Working through substitutions in a 66-residue minibinder against the Spo0A C-terminal domain

Target, the C-terminal domain of the sporulation initiation factor Spo0A from Ruminococcus sp. (possibly one domain of the full protein): MREKETKFMDEVIIYNEGELHYEITRILNSLCFSPKYDGFNYLREAVRIVFASDRLMTGISKTVYPLVAKRSGKTPAAVERGMRFAISRAWEISETESKLKIFGNRALDKNWVPTNGELIYSLVDRLCCEAMLDSERYL
Binder, starting design: QKRIKIVAIQLSDGSYVFIIKLPNGSILRITSESLEKYKPEDSKYSEEEKEGIKLAKEILKKLRKR

Backbone model:
Amino acid sequence: MREKETKFMDEVIIYNEGELHYEITRILNSLCFSPKYDGFNYLREAVRIVFASDRLMTGISKTVYPLVAKRSGKTPAAVERGMRFAISRAWEISETESKLKIFGNRALDKNWVPTNGELIYSLVDRLCCEAMLDSERYL
Amino acid sequence: QKRIKIVAIQLSDGSYVFIIKLPNGSILRITSESLEKYKPEDSKYSEEEKEGIKLAKEILKKLRKR
Repeated sequence: MREKETKFMDEVIIYNEGELHYEITRILNSLCFSPKYDGFNYLREAVRIVFASDRLMTGISKTVYPLVAKRSGKTPAAVERGMRFAISRAWEISETESKLKIFGNRALDKNWVPTNGELIYSLVDRLCCEAMLDSERYL
Repeated sequence: QKRIKIVAIQLSDGSYVFIIKLPNGSILRITSESLEKYKPEDSKYSEEEKEGIKLAKEILKKLRKR
């Protein structure tokens, strides 16, 4: 359900978490992440956690990894390693053009691989940008 | 013509995340919980951000009432 009275001032578009889940999955797929790796789900959950709270952004290892681990039945160390592995695999496979859409000029350095935090924060930023564009270009 | 654009995203627990595009092009993301606790004396926000937060807080009040 969506309110569309958005002309000059305030625009209120109401999404639900199901739409957030879908958007994160779409972006991860575009970067060639594979759901066969545990890190796929860890990353998706981490992005949801950070997106839903403005405080969690300062402590990936102190806050995000433990929360993902609790929800996944794993340890924070397994979460961290699973994410790193998933990123390294995706960066081996994904096209530079796909990386450019998310990371811009950083993707031009073919030796660069994002850290877990860099990927998570970049996806949160992308979701924010896409939400702003939905009513004008991507809807 | 206004230059501040605000989007609200409702989460499954009924809370909101507000995305505020400021006139300088920057984007501020803030939860409904933080909006409810916001005070104008808060030094962690720039003056431009405070204006966007004020508007988002007005929208949150409308969403909570009806």

Spo0A is best known as the transcription factor that commits certain bacteria to sporulation, and this domain is its DNA-binding part. The binder is small: three strands followed by two helices. Its first strand lies near the target strand that runs from M9 to N16. Its sheet also faces a greasy patch made by the target's F51, A52, C128, A131 and M132. Acidic target residues sit around that patch: E17 by the end of binder strand 1, D54 near binder strand 3, and E136 near binder residues K5 and K21. At the start, binder V7, I9, V17, I19 and I27 supplied most of the greasy contact, while the side chain of R29 hydrogen-bonded to the target's backbone at V50, F51 and S53.

Structures and binding changes alike were computed with a structure prediction model; nothing here was measured at the bench. Each trial was compared with the running best, which changed only when a trial beat it.

Trial 1 was L11K. If the binder took on this substitution, its engagement with the target would likely be preserved, so the running best stayed as it was. L11 is at the end of strand 1, where it rested against the target's E17 and A52. K11 only grazed the same two residues. A plausible reason for the small effect is that lysine gives up greasy contact but puts a positive charge near the acidic E17.

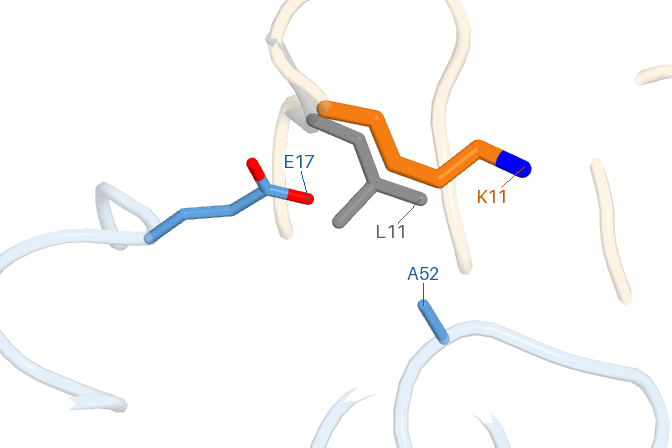
Close-up of L11K, with the old side chain in gray, the new one in orange and target residues E17 and A52 in blue. Here and below, any dashes link polar atoms that lie close in one sampled model; the description keeps to bonds found in a majority of the models.

Trial 2 was Q10E. Applied to the running best, it was predicted to be binding-neutral, and it was not carried forward. Q10, in strand 1, had only light contact with the target's I14, Y15, N16 and E17. With E10, backbone-to-backbone hydrogen bonds to Y15 and E17 appeared in the model. Those bonds don't depend directly on the side chain, which may be why swapping it mattered little.

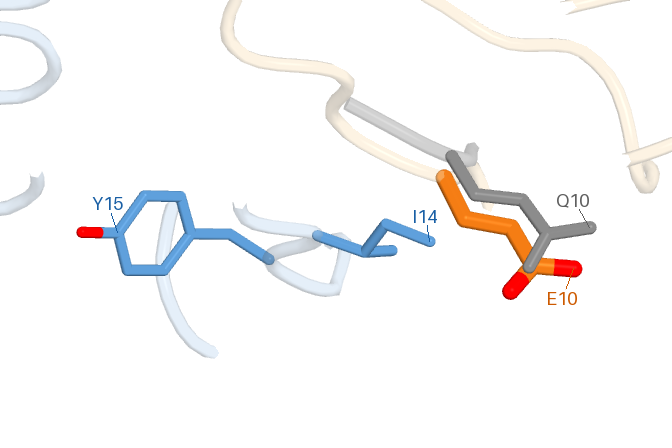
Close-up of Q10E, with target residues I14 and Y15 drawn.

Trial 3 was K21R + I27L. The pair left the binder's predicted hold on the target tighter than the running best's, and it became the new running best. K21, in strand 2, had rested on the target's M132; R21 kept that contact and added a salt bridge to E136. I27, in strand 3, had touched C129; L27 touched both C128 and C129. Extra charge pairing and extra greasy contact could each have helped, but the two substitutions came together, so neither can be credited alone.

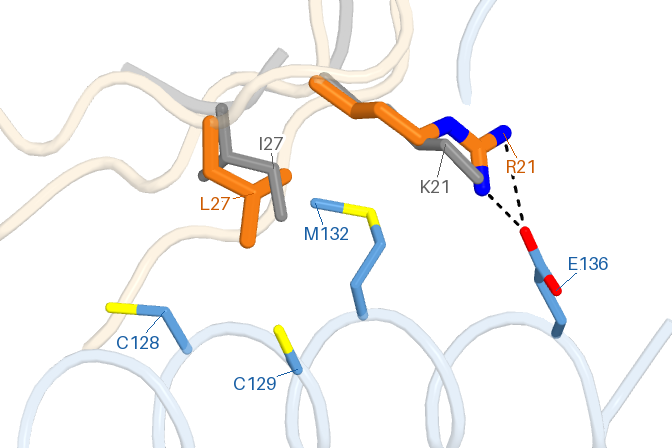
Close-up of I27L and K21R, with target residues C128, C129, M132 and E136 drawn.

Trial 4 was R3K + L11M + I19T + K62R. As far as binding the target goes, the set was predicted to be strongly detrimental, and the running best stood. I19, in the middle of strand 2, had been against F51, C128 and M132; T19 lost F51. M11 still met A52 and gained E17, K3 picked up F8, and R62 made only slight contact with M9. The likeliest weak point is the smaller, more polar threonine against a greasy patch, though the trial doesn't isolate it.

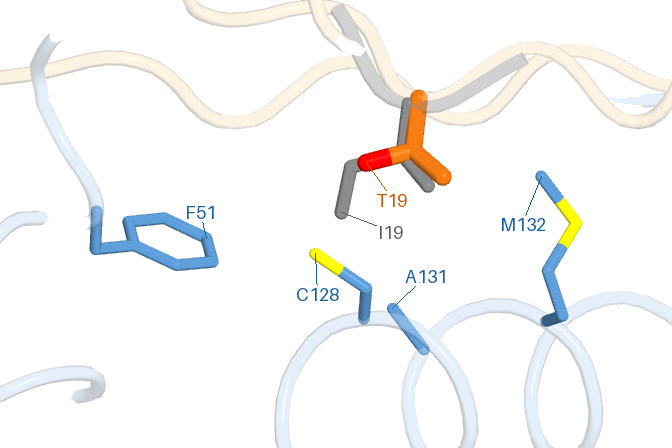
Close-up of I19T, with target residues F51, C128, A131 and M132 drawn.

Trial 5 was I6L + L11Q + R29F + L63K. Here's what the set did to this binder: it was predicted to lower affinity by a wide margin, so it was dropped. The model no longer placed the binder with confidence, which means the new contacts can't be read. What was at stake is clearer. R29, in strand 3, had hydrogen-bonded through its side chain to the target backbone at V50, F51 and S53, and phenylalanine can't make such bonds. That may have contributed, but three other changes came with it.

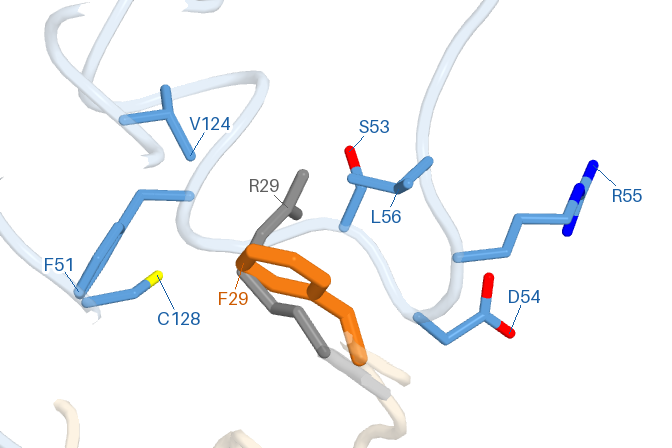
Close-up of R29F, with target residues F51, S53, D54, R55, L56, V124 and C128 drawn.

Trial 6 was L27S. With this substitution present, the binder's hold on the target was predicted to loosen, and the running best was kept. This was a single change, so it can be read directly. L27 had sat against C128 and C129, and S27 had no steady contact with the target at all. Serine is probably too short and too polar to replace leucine here.

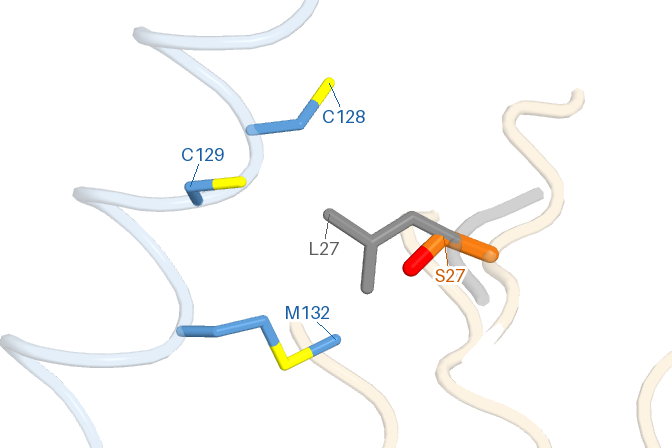
Close-up of L27S, with target residues C128, C129 and M132 drawn.

Trial 7 was I9F + V17W + L27K + Y45W. If the binder took on all four, its engagement with the target would likely be badly impaired, and none was carried forward. Again the model gave no trustworthy placement. Before the change, I9 met Y15 and F51, V17 met A52, L27 met C128 and C129, and Y45 lightly touched L56. Lysine's charge at 27 would suit that greasy spot poorly, but a four-way change can't say which member did the damage.

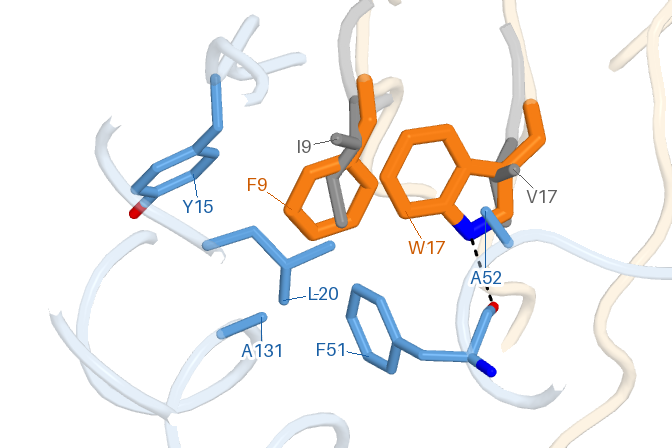
Close-up of I9F and V17W, with target residues Y15, L20, F51, A52 and A131 drawn.

Trial 8 was L11T. Applied to the running best, it was predicted to disfavor binding, and the running best stayed put. L11 had been in contact with A52, and T11 had no steady contact with the target. R29 also lost its contact with V124. Set beside L11K in trial 1, which was tried on the earlier background and kept light contact with E17 and A52, this suggests that reach matters at position 11: lysine is long enough to stay in touch, and threonine isn't.

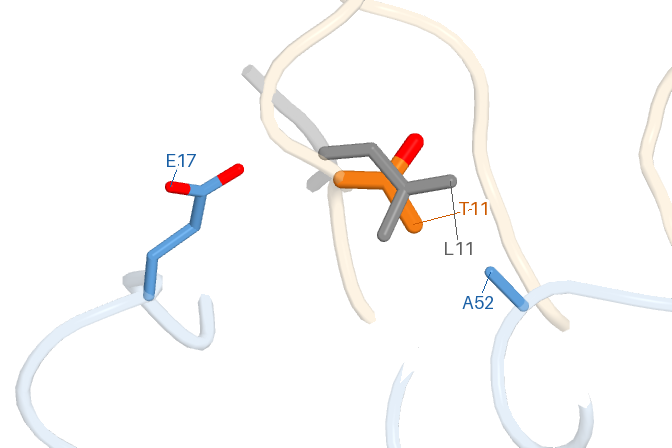
Close-up of L11T, with target residues E17 and A52 drawn.

Trial 9 was R29Q. It left the binder's predicted hold on the target about as it was, so the running best didn't change. Q29 kept the side-chain hydrogen bonds to the backbone of V50, F51 and S53 and still touched F51. It gave up the contact with V124 and the backbone pairing with R55. The inference is that a polar side chain able to hydrogen-bond is enough here, and that the positive charge isn't essential.

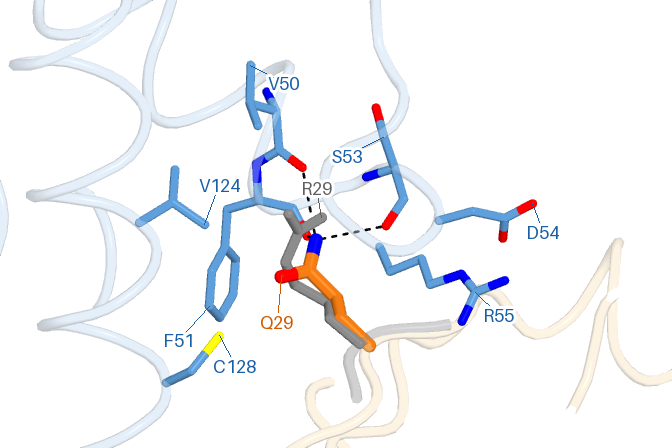
Close-up of R29Q, with target residues V50, F51, S53, D54, R55, V124 and C128 drawn.

Trial 10 was I6V + Q10F. As far as binding the target goes, the pair was predicted to be neutral, and it wasn't adopted. Position 6 had little contact before (D10 and E11) and little after (E11 and V12). F10 lost the backbone hydrogen bond to Y15 and only brushed I14, Y15, N16 and E17. Even a large aromatic found no firm contact at position 10, which fits a spot where the side chain counts for little.

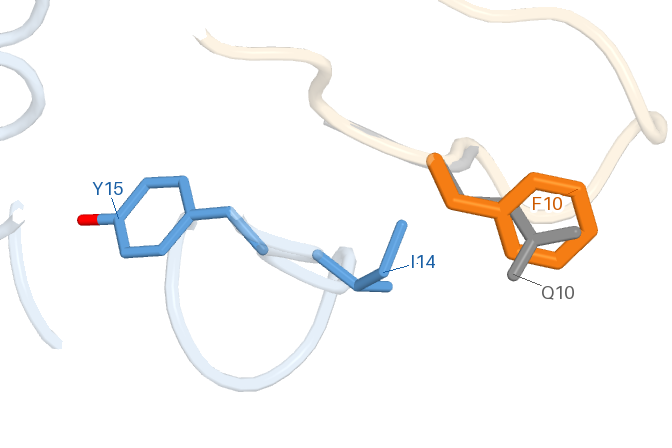
Close-up of Q10F, with target residues I14 and Y15 drawn.

Trial 11 was I6W + I9L. Here's what the pair did to this binder: it was predicted to lower affinity, so the running best remained. The contacts don't explain this. W6 rested against V12, where I6 had made only slight contact, and L9 reached N16 and L20 in addition to Y15 and F51. More contact on paper came with a worse prediction, and the trial can't say which substitution was responsible.

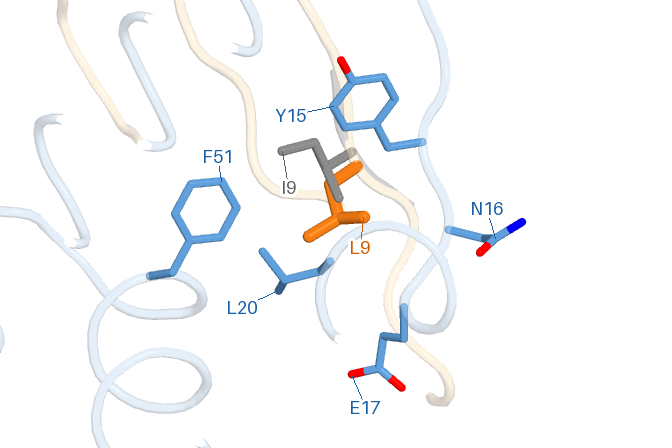
Close-up of I9L, with target residues Y15, N16, E17, L20 and F51 drawn.

Trial 12 was K5R + R21E. With both present, the binder's hold on the target was predicted to stay about the same, and the running best was kept. R5, in strand 1, gained side-chain hydrogen bonds to S135 and to the backbone of M132, plus contact with E136. E21 lost the salt bridge to E136, as expected when one acid faces another. The gain at 5 may have offset the loss at 21, but neither was tested alone.

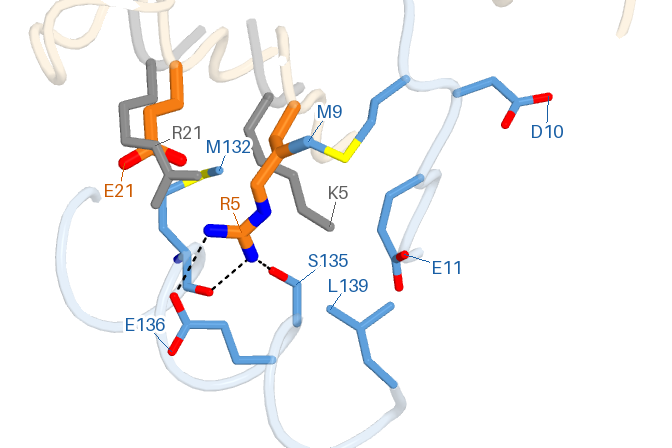
Close-up of K5R and R21E, with target residues M9, D10, E11, M132, S135, E136 and L139 drawn.

Trial 13 was I9F. If the binder took on this substitution, its engagement with the target would likely be greatly enhanced, and it became the new running best. I9 had touched Y15 and F51; F9 touched both and added L20 and A131. K62, in helix 2, also gained a salt bridge to D10 and contact with M9. The broad aromatic ring probably fills this greasy pocket better than isoleucine. It also shows that I9F alone doesn't account for the collapse in trial 7.

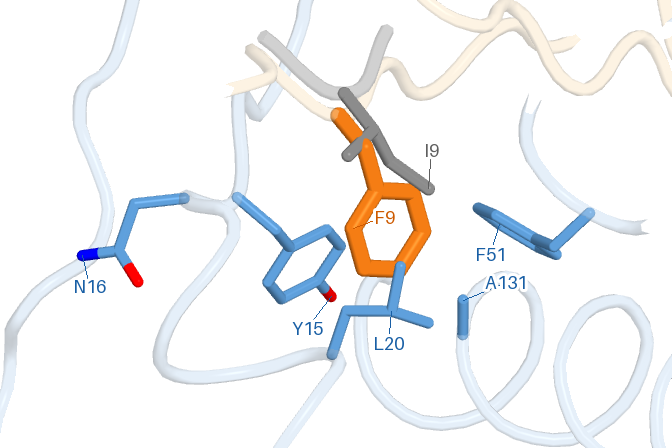
Close-up of I9F, with target residues Y15, N16, L20, F51 and A131 drawn.

Trial 14 was Q10D + S12D + S34A + K44R. Applied to the running best, the set was predicted to favor binding, and it became the new running best. R44 formed a backbone hydrogen bond to R55 and touched L56, where K44 had barely met R55. Other changes look unhelpful: D12 kept its backbone hydrogen bond to E17 but put one negative charge near another, A34 lost the hydrogen bond S34 had made to D54, and L11 lost its contacts. D10 still paired with Y15 through the backbone. The contacts don't clearly explain the gain, and no single member earns the credit.

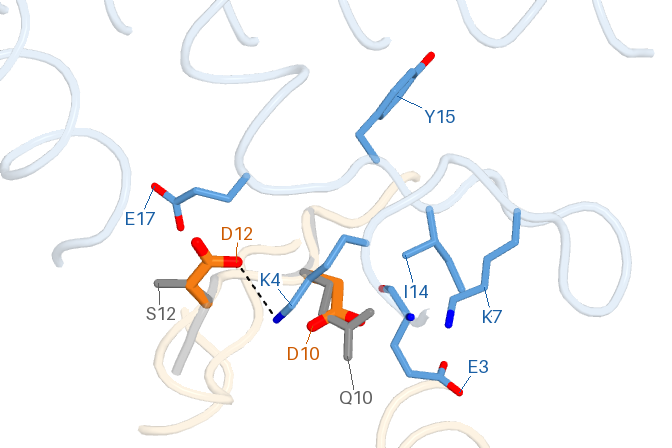
Close-up of Q10D and S12D, with target residues E3, K4, K7, I14, Y15 and E17 drawn.

Trial 15 was I19V + R21K. The pair left the binder's predicted hold on the target much as it was, so the running best stayed. V19 kept C128 but lost F51 and M132. K21 held on to both M132 and the salt bridge with E136, as a residue of the same charge could. The smaller but still greasy valine seems to be tolerated in this pairing.

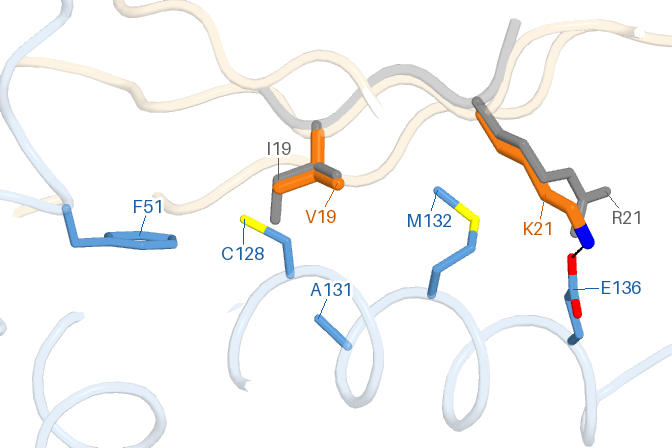
Close-up of I19V and R21K, with target residues F51, C128, A131, M132 and E136 drawn.

Trial 16 was D10L. As far as binding the target goes, it was predicted to be neutral, and it wasn't carried forward. L10 kept the backbone pairing with Y15 and added one with E17. L11 regained E17 and A52, while V17 lost A52. Trading an acid for a greasy residue made no real difference, which again suggests that the backbone matters more than the side chain at position 10.

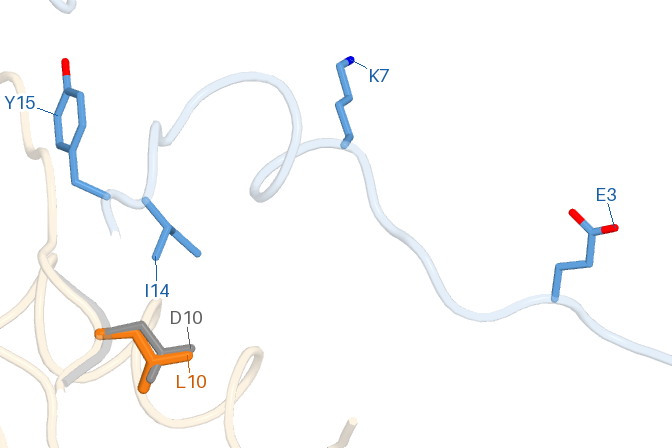
Close-up of D10L, with target residues E3, K7, I14 and Y15 drawn.

Trial 17 was F9Y + K62F. Here's what the pair did to this binder: it was predicted to keep affinity unchanged, and the running best stood. Y9 touched the same Y15, L20, F51 and A131 as F9, so the aromatic ring was retained. F62 lost the salt bridge to D10 but met M1 and M9. Greasy contact may have made up for the lost charge pair.

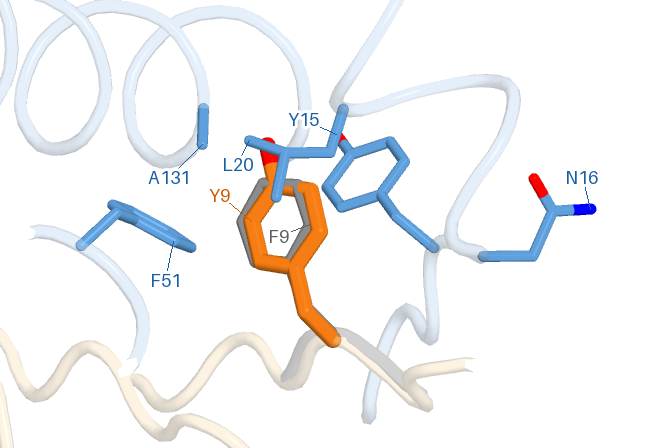
Close-up of F9Y, with target residues Y15, N16, L20, F51 and A131 drawn.

Trial 18 was R44T. With it present, the binder's hold on the target was predicted to stay the same, and the running best was kept. R44 had made a backbone hydrogen bond to R55 and touched L56; T44 had no steady contact. Those contacts, at the edge of the site, apparently contribute little, so R44 is unlikely to be the main source of the gain in trial 14.

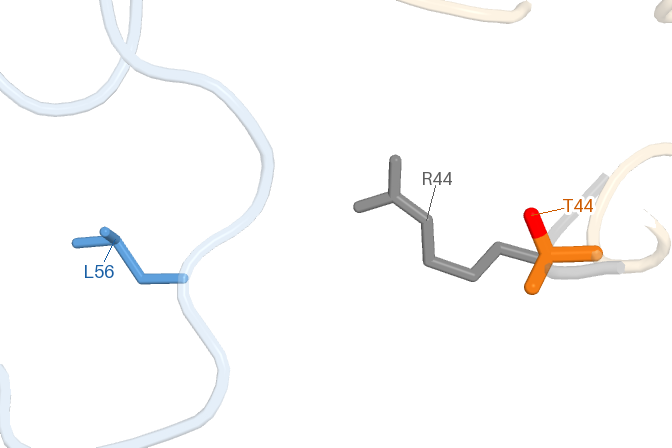
Close-up of R44T, with target residue L56 drawn.

The best design overall was therefore the one set in trial 14, carrying K21R, I27L, I9F, Q10D, S12D, S34A and K44R. It was predicted to bind far better than the start, with a confidently modelled interface.

Final design: QKRIKIVAFDLDDGSYVFIIRLPNGSLLRITSEALEKYKPEDSRYSEEEKEGIKLAKEILKKLRKR

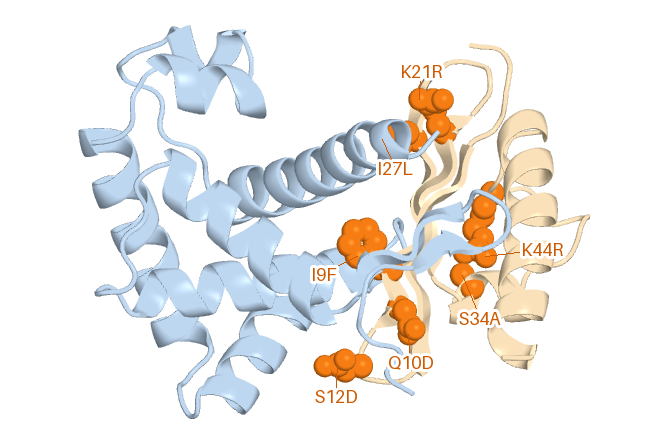
The whole final complex, with the target in pale blue, the binder in pale orange and the side chains that differ from the start as orange spheres.

What do the predictions favor against this target? First, an aromatic at binder position 9, over Y15, L20, F51 and A131. Phenylalanine gave the largest gain and did so alone, and tyrosine held level alongside K62F. Next, a greasy side chain at position 27 against C128 and C129: leucine arrived in a winning pair, and serine alone was worse. Position 19 probably wants the same, since valine was tolerated in a pair while threonine appeared in a set that failed badly.

At position 29, the predictions favor a side chain that can hydrogen-bond to the target backbone at V50, F51 and S53. Arginine and glutamine both did, while phenylalanine was part of a failed set. Near E136, a positive charge at position 5 or 21 makes sense, but the evidence is softer because every test there was a combination. At position 11, a side chain long enough to reach E17 and A52 looks safer than a short one, though the best design keeps L11 without steady contact.

Positions 10 and 44 look forgiving: 10 accepted acidic, aromatic and greasy residues, and 44 accepted threonine. The things to avoid are short polar residues against the cysteine patch and, more tentatively, the loss of hydrogen bonding at 29. Changing several core positions at once also carries a cost: when such a set fails, it's hard to tell which substitution was to blame.